# Side-chain swaps in a minibinder against a lipoyl-binding domain-containing protein

The target was a lipoyl-binding domain-containing protein from Pseudoalteromonas.

Target sequence: MSSISLAPLLMLTSSHLIGNIQVTKPAEVFYYFQEDALVVEFPVKPGERVKEGQTLLKYKSDHGAQIKDVRAQEDGFVKFIMGNDELNKEVKVGSLVSIISSSKVLAVVDLHMAQYDQTQIDGSFWLCLNNEEVELTVTKFTGEHLLTTFELPSYNSQLLGLDPQQEVNFYFDKADCIKSRGINIAEHK

Starting binder sequence: SDEIQDFVKEIAGDAGFFSRQTKSYLRALKRYVEIYADDEKENFDDDDEEAVDEVLDRIDEALRR

Here is the predicted structure of the unmutated complex.
């Protein structure tokens, strides 16, 4: 029998989280000409990272003098952009300009330790794999699941291929995540 | 803003999205959307619920073949 301490609402203060992660594919946005156009410049290439507001293509409208931009509506990667052979050619309204693959992805994290407090995990944490590191932002905590988003470091990120059956570590501190990179947490091969 | 719901509505409107995905990705997406929907269903309006239902139905169709 002993002291029933003022046992705080207990949070296990761990240096990292352990769990599984299922990563989804990012959404794609399709850009079309909204008017007949003369294509004058392609400032982006397939695979290139773009930011919201960044020019994907420049054109002149049928009315001649003014150069207009097709701009990315969100951060992402260029999956498709019109080729060089369309430079200085007229294209019709409705023609495909570009496809941007969102750089933001959704992921479900299944926590293996049920003793996490929402205040401990209500922010963000890090995942590191090989030469990539990402910060997962928690959108929802439902008890045993974290619904998260993160920014892909590249169009061909290895994180898109993570095995959801493989246990991984997540770190609250980026420095700890980067230090763990030298340890093969995934599988050895 | 509700980024998950915006994403759900966006893919619900993309006719070719689901057939382009591997079954592994579709299972991950289904699970993500189901967890989201279970947590938020009391807050859904009719458009929210319709989009979620459409996405889940299309995922199930794609997983069958």
């Amino acid at each position: 029998m002993s002291s029933i301490s003022l046992a705080p609402l207990l949070m296990l203060t761990s240096s990292h989280l352990i769990g599984n992660i299922q990563v989804t594919k990012p959404a794609e946005v399709f850009y079309y000409f909204q008017e007949d156009a003369l294509v004058v410049e392609f400032p982006v290439k397939p695979g290139e990272r773009v930011k919201e507001g960044q020019t994907l293509l420049k054109y002149k409208s049928d009315h001649g003098a003014q150069i207009k931009d097709v701009r990315a509506q969100e951060d992402g990667f260029v999956k498709f952009i019109m080729g060089n052979d369309e430079l200085n050619k007229e294209v019709k309204v409705g023609s495909l300009v570009s496809i941007i693959s969102s750089s933001k992805v959704l992921a479900v994290v299944d926590l293996h330790m049920a003793q996490y407090d929402q205040t401990q995990i209500d922010g963000s944490f890090w995942l590191c794999l090989n030469n990539e590191e990402v910060e997962l932002t928690v959108t929802k905590f439902t008890g045993e699941h974290l619904l998260t988003t993160f920014e892909l470091p590249s169009y061909n990120s290895q994180l898109l291929g993570l095995d959801p059956q493989q246990e991984v570590n997540f770190y609250f501190d980026k420095a700890d995540c980067i230090k763990s990179r030298g340890i093969n947490i995934a599988e050895h091969k | 803003s509700d980024e998950i719901q915006d994403f759900v509505k966006e893919i619900a409107g993309d006719a070719g999205f689901f057939s382009r995905q591997t079954k592994s990705y579709l299972r991950a997406l289904k699970r993500y959307v189901e967890i989201y929907a279970d947590d938020e269903k009391e807050n859904f309006d009719d458009d929210d619920e319709e989009a979620v239902d459409e996405v889940l139905d299309r995922i199930d169709e794609a997983l069958r073949r």

All structures and effects on binding described here are a model's predictions, presumably reasonable but not measured.

## The helix 3 face and helix 2

For R31L, the predicted outcome was a loss of affinity relative to the starting design. Arg31, in the binder's helix 3, had formed a hydrogen bond with target Gln22 and a salt bridge with target Asp110. A leucine side chain can make neither, which may explain the loss, but the variant could not be placed reliably on the target.

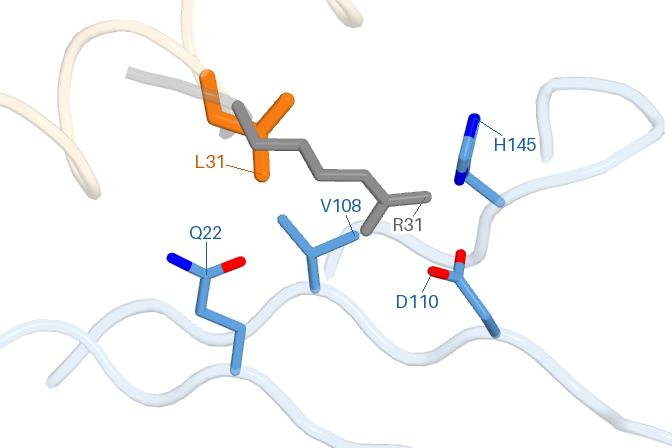
R31L near target Gln22, Val108, Asp110 and His145, with the old side chain in gray, the new one in orange and target residues in blue. Dashes in these pictures mark polar contacts in a single prediction; the description keeps to bonds found in a majority of the models.

The effect of Y32N on predicted binding was to weaken it greatly. Binder Tyr32, also in helix 3, had lain against target Leu106, Ala107, Val108 and Leu147 and hydrogen-bonded to the backbone of Thr148. No dependable binding geometry emerged with asparagine, which is probably too short and polar to cover this hydrophobic patch.

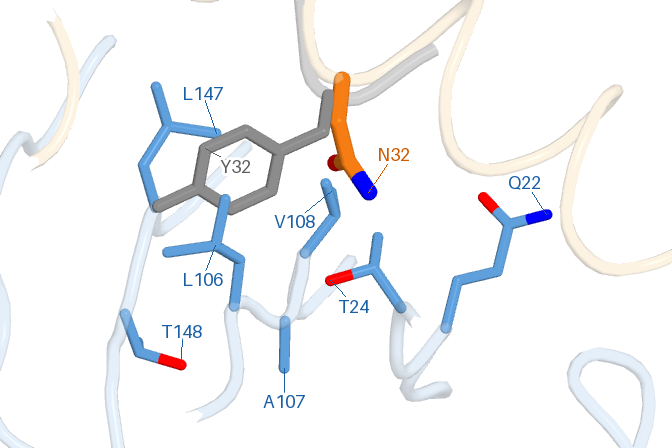
Y32N overlaid on the earlier design's pose, with target residues including Leu106, Val108, Leu147 and Thr148.

With F17M, modelled binding stayed about level. Phe17, in the binder's helix 2, had no persistent target contact, whereas methionine reached target Phe30. Meanwhile, binder Ile4 and Phe7 lost their respective contacts with target Thr139 and Leu106, perhaps offsetting the new one. The starting design remained the best so far.

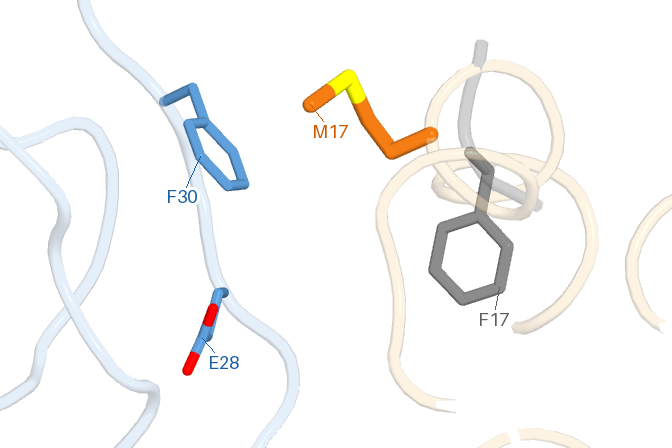
F17M near target Glu28 and Phe30, with the old binder overlaid on the new pose.

Within the binder, the E34S swap increased the computed affinity for the target. Neither glutamate nor serine at this helix 3 position touched the target consistently, so the contacts did not explain the gain. E34S was carried forward.

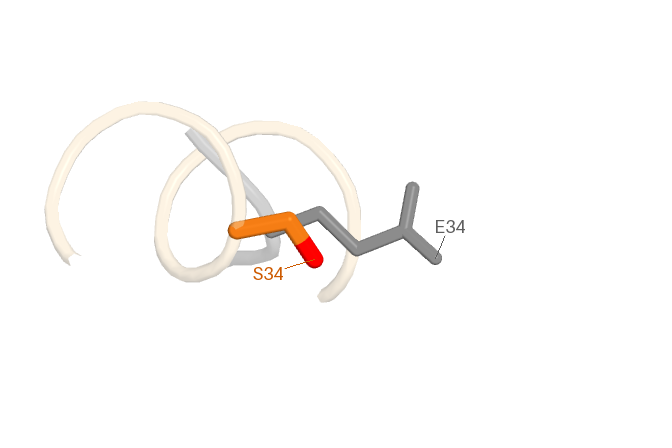
E34S, with no target residue close enough to be drawn.

## Around target residues 22 to 30

Introducing Y25Q into the E34S design improved predicted binding. Tyr25, in the binder's helix 3, had rested against target Thr24 and Lys25, and glutamine kept only the Lys25 contact. Elsewhere, binder Phe17 settled against target Pro26 and binder Arg20 formed a salt bridge with target Glu28, although binder Glu10 came near the similarly charged target Glu74. Replacing the bulky ring may have let helix 2 sit better against the target loop. Y25Q+E34S became the best design so far.

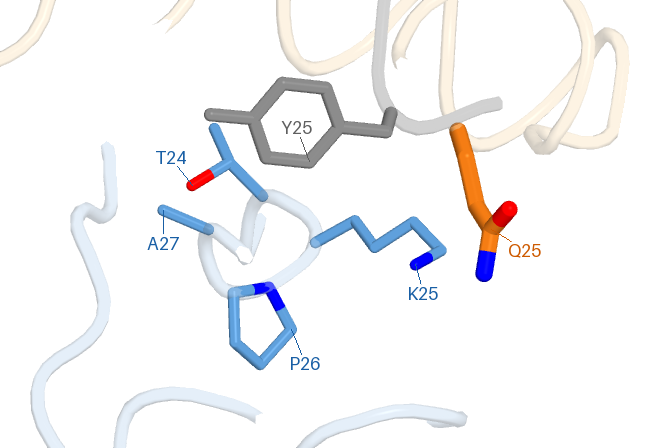
Y25Q beside target Thr24, Lys25, Pro26 and Ala27.

For A28S, the verdict on modelled binding was strongly unfavorable. Ala28, in the binder's helix 3, had touched target Gln22, and serine touched Val108 as well. The binder shifted, bringing its Glu10 against target Ala27 and giving its Asp14 and Arg20 new contacts with target Glu28. However, binder Ile4 left target Leu147, binder Arg20 left target Phe30, and binder Arg31 lost its hydrogen bond to target Gln22. The added hydroxyl may have been hard to accommodate at a close-fitting site, and the swap was dropped.

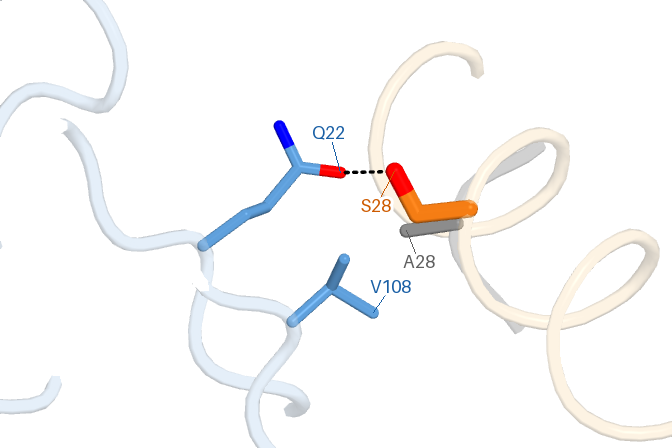
A28S near target Gln22 and Val108, with the old binder overlaid on the new pose.

The predicted outcome of R20E was a large loss of affinity. Arg20, in the binder's helix 2, had paired with target Glu28 and leaned on Phe30, despite the nearby positive charge of Lys79. Glutamate reversed this arrangement, pairing with Lys79 while lying near the negative Glu28. Binder Leu29 replaced Tyr32 against target Thr24, and binder Phe17 lost target Pro26. The Glu28 salt bridge and Phe30 packing together appeared to be worth more than a bridge to Lys79, and arginine stayed.

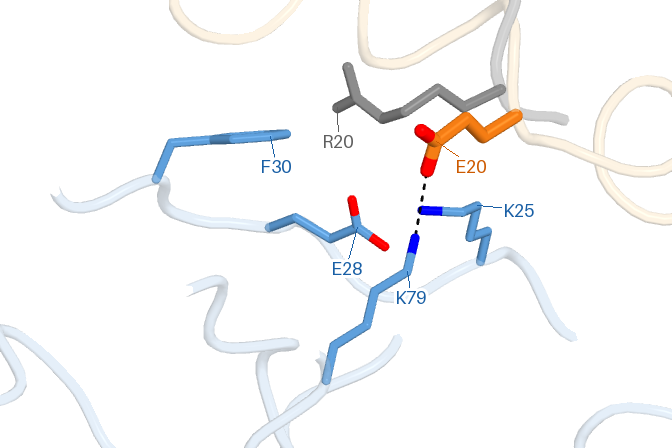
R20E among target Lys25, Glu28, Phe30 and Lys79.

What A28Y did to computed binding was weaken it sharply. Like alanine, tyrosine touched target Gln22, and binder Glu10 and Asp14 picked up contacts with target Ala27, Ser102 and Glu28. Yet binder Arg20, Tyr32 and Ile35 came away from target Phe30, Thr24 and Val108, respectively. The large ring probably disturbed the seating of helix 3, and it was not kept.

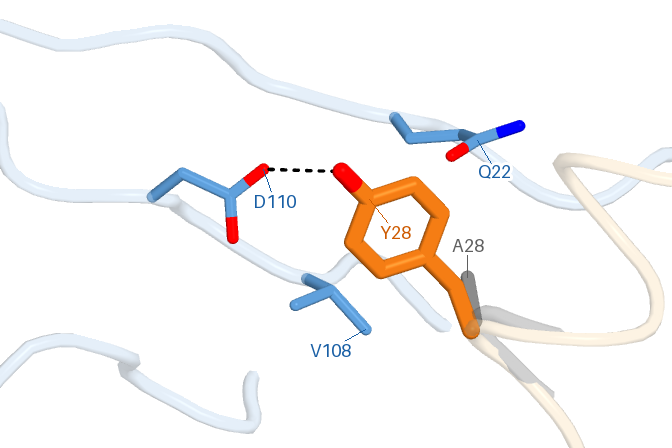
A28Y near target Gln22, Val108 and Asp110, with the old binder overlaid on the new pose.

With R31Y, predicted binding fell steeply. The swap removed the binder arginine that had engaged target Gln22 and Asp110, and, as with leucine, the binder's placement became uncertain. Tyrosine can form hydrogen bonds, but it lacks the positive charge and flexibility that may suit arginine to this site.

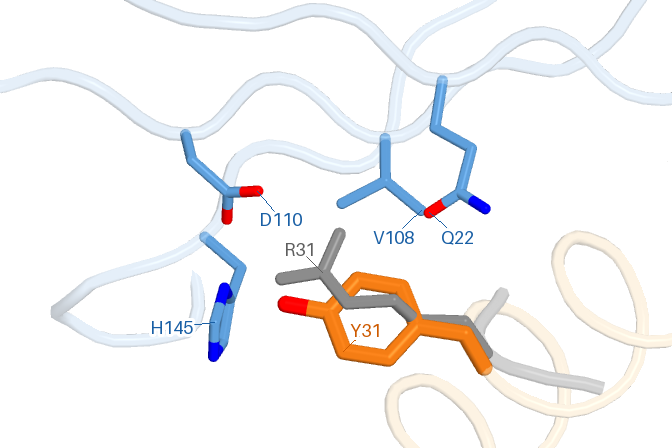
R31Y overlaid on the earlier design's pose, with target Gln22, Val108, Asp110 and His145.

In the binder's helix 2, F17Y decreased the expected affinity. Phenylalanine had by now been lying against target Pro26 and Ala27. Tyrosine kept Ala27 but traded Pro26 for Lys25, also hydrogen-bonding to that residue's backbone. Binder Glu10 and Ile11 gained contact with target Ala27, and binder Tyr32 bonded to the backbone of target Thr148. These mostly added contacts did not account for the loss, though taking the new hydroxyl out of water may have carried a cost. Y25Q+E34S remained the best design so far.

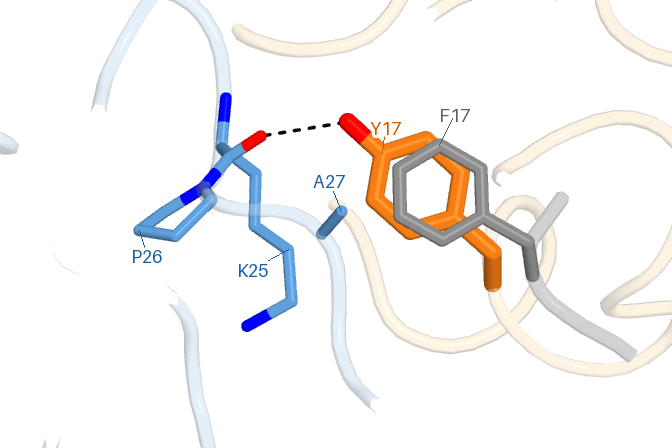
F17Y beside target Lys25, Pro26 and Ala27.

## Helix 1 and the target's strand surface

Introducing E10K brought an improvement in modelled binding. Glu10, in the binder's helix 1, had placed a negative charge near target Glu74. Lysine formed a salt bridge with Glu74, lay against both it and Ala27, and hydrogen-bonded to target Ser102. Turning repulsion into attraction was the likeliest source of the gain.

The binder also shifted, so that its Asp14 engaged target Glu28 and its Arg20 backbone bonded to target Lys25. Binder Ile4, Arg20 and Arg31 lost their respective interactions with target Leu147, Phe30 and Gln22. The same losses had accompanied A28S, so they alone were unlikely to have decided either outcome. E10K+Y25Q+E34S became the best design so far.

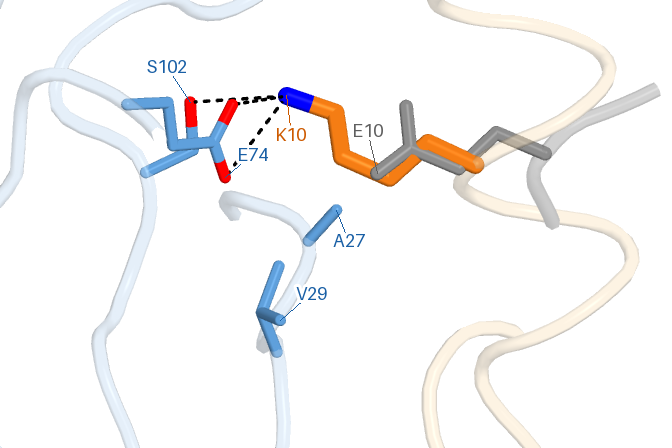
E10K among target Ala27, Val29, Glu74 and Ser102.

The verdict on R31W was strongly unfavorable for predicted binding. Binder Arg31 had retained its salt bridge to target Asp110 and rested against His145. Tryptophan spread over target Val108, Thr142, His145 and Leu147 but gave up the bridge. Binder Arg20 and Gln25 also lost their hydrogen bonds to target Lys25, and Gln25 came off target Thr24. Broader packing apparently did not compensate for these losses, and arginine was retained.

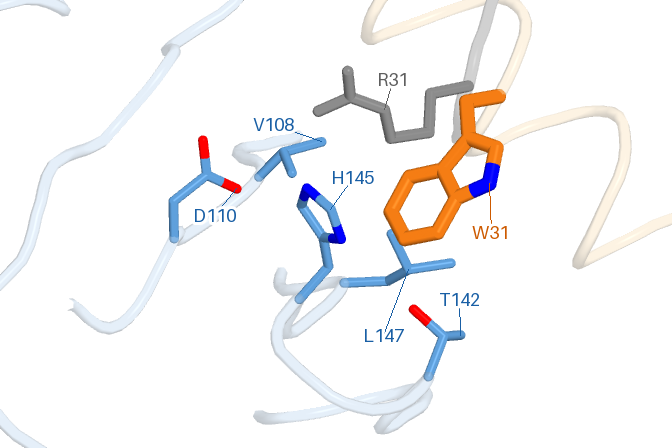
R31W among target Val108, Asp110, Thr142, His145 and Leu147.

For I4M, the predicted outcome was essentially no change in affinity. Ile4, in the binder's helix 1, had sat against target Thr139, whereas methionine only grazed target Leu106. Binder Arg20 gained a hydrogen bond to the backbone of target Pro26. Direct packing from position 4 therefore seemed dispensable, and the swap was not carried forward.

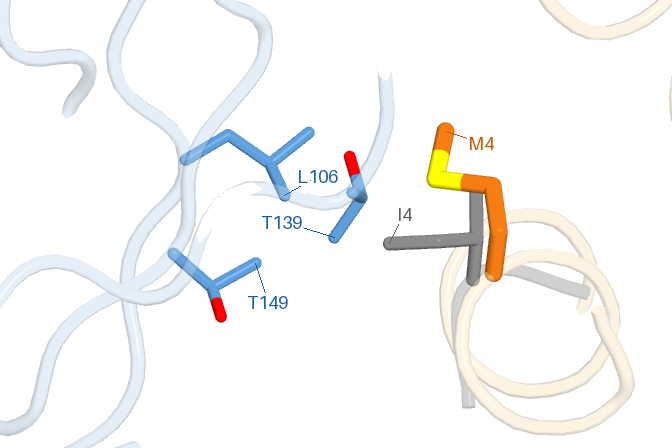
I4M near target Leu106, Thr139 and Thr149.

The effect of I4F on computed binding was to strengthen it. Phenylalanine gave up isoleucine's contact with target Thr139 and made no lasting one of its own, and binder Glu3 stopped packing against target Lys104. In helix 3, however, binder Tyr36 gained contacts with target Thr139 and Lys140, and binder Glu40 formed a salt bridge with Lys140. The benefit was thus probably indirect, perhaps arising from a change in how the binder's helices fitted together. I4F+E10K+Y25Q+E34S became the best design so far.

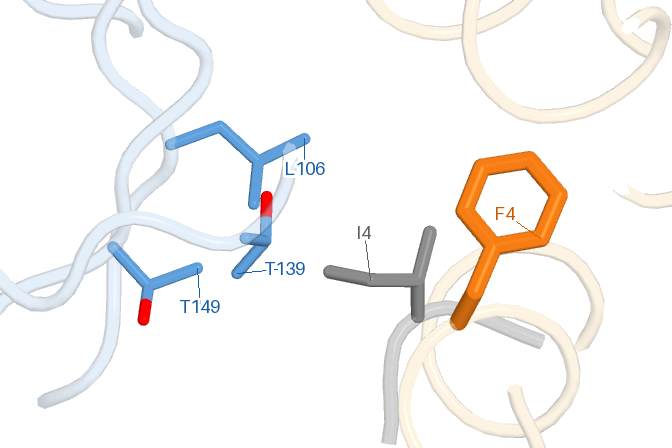
I4F near target Leu106, Thr139 and Thr149.

With A28V, predicted binding went down. Valine touched target Gln22 and Val108 just as alanine had, and binder Arg31 regained a salt bridge with target Asp110, so the contacts offered no clear cause. Together with the serine and tyrosine variants, this suggested that the site had little room for anything larger than alanine.

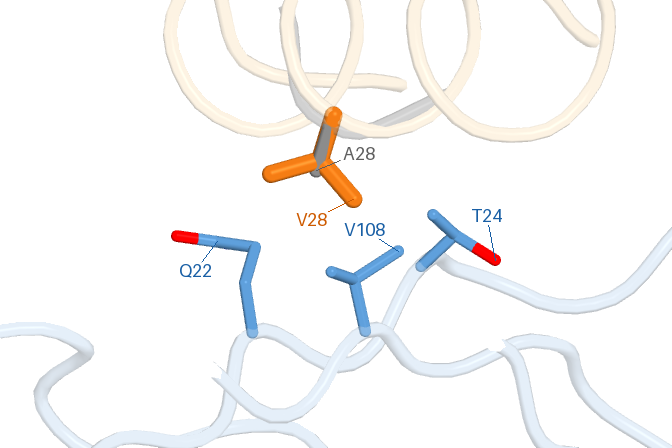
A28V beside target Gln22, Thr24 and Val108.

Made again, this time in the best design so far, Y32N greatly decreased the modelled affinity. Binder Tyr32 had covered target Leu106, Val108, Leu147 and Thr148 and hydrogen-bonded to Thr139. With asparagine, the binder again could not be positioned with confidence, suggesting that the accumulated swaps had not relieved its dependence on this ring.

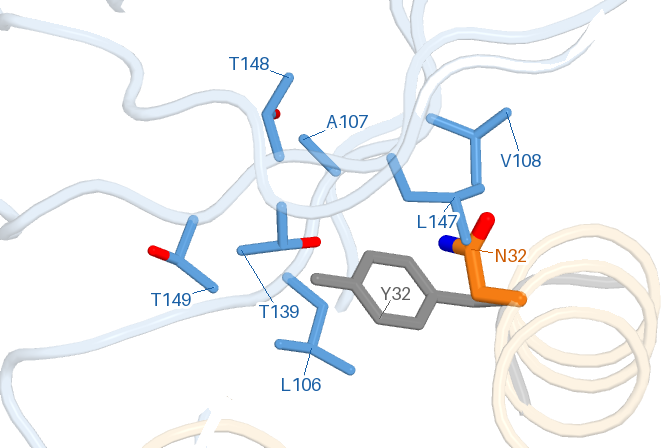
Y32N overlaid on the earlier design's pose, with target residues including Leu106, Val108, Thr139, Leu147 and Thr148.

## The interface as a whole

The best design overall was I4F+E10K+Y25Q+E34S, which was predicted, with a confidently modelled interface, to bind far better than the starting design.

Final binder sequence: SDEFQDFVKKIAGDAGFFSRQTKSQLRALKRYVSIYADDEKENFDDDDEEAVDEVLDRIDEALRR

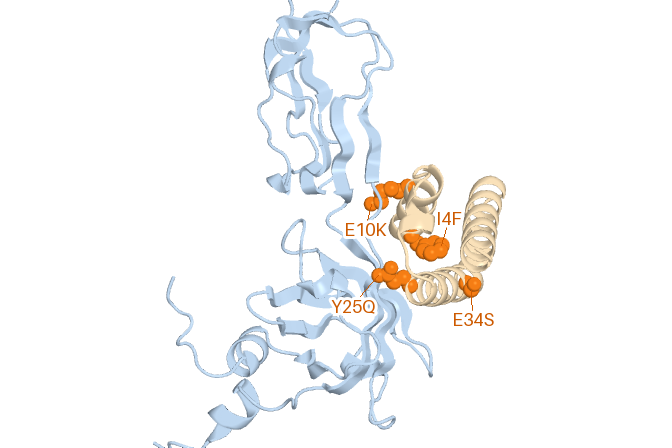
The final complex, with the target in pale blue, the binder in pale orange and the side chains that differ from the start as orange spheres.

The predictions favored a binder anchored through helix 3, with tyrosine at position 32 covering target Leu106, Val108 and Leu147, and a small alanine at 28 facing target Gln22 and Val108. Arginine was preferred at 31, although the final model showed it against target His145 without the Asp110 salt bridge. Binder Tyr36, Asp39 and Glu40 gathered around target Lys140, but were never varied.

Beyond that anchor, the predictions favored complementary charges, with lysine at binder position 10 for target Glu74 and arginine at 20 for target Glu28. Glutamine at 25 suited the target stretch from Gln22 to Lys25, and nonpolar phenylalanine at 17 suited target Pro26 and Ala27, with methionine doing about as well in the starting design. Phenylalanine at 4 and serine at 34 helped without consistently touching the target. The predictions argued against asparagine at 32, enlarging Ala28, leucine or aromatic rings at 31, tyrosine at 17, and glutamate at 10 or 20.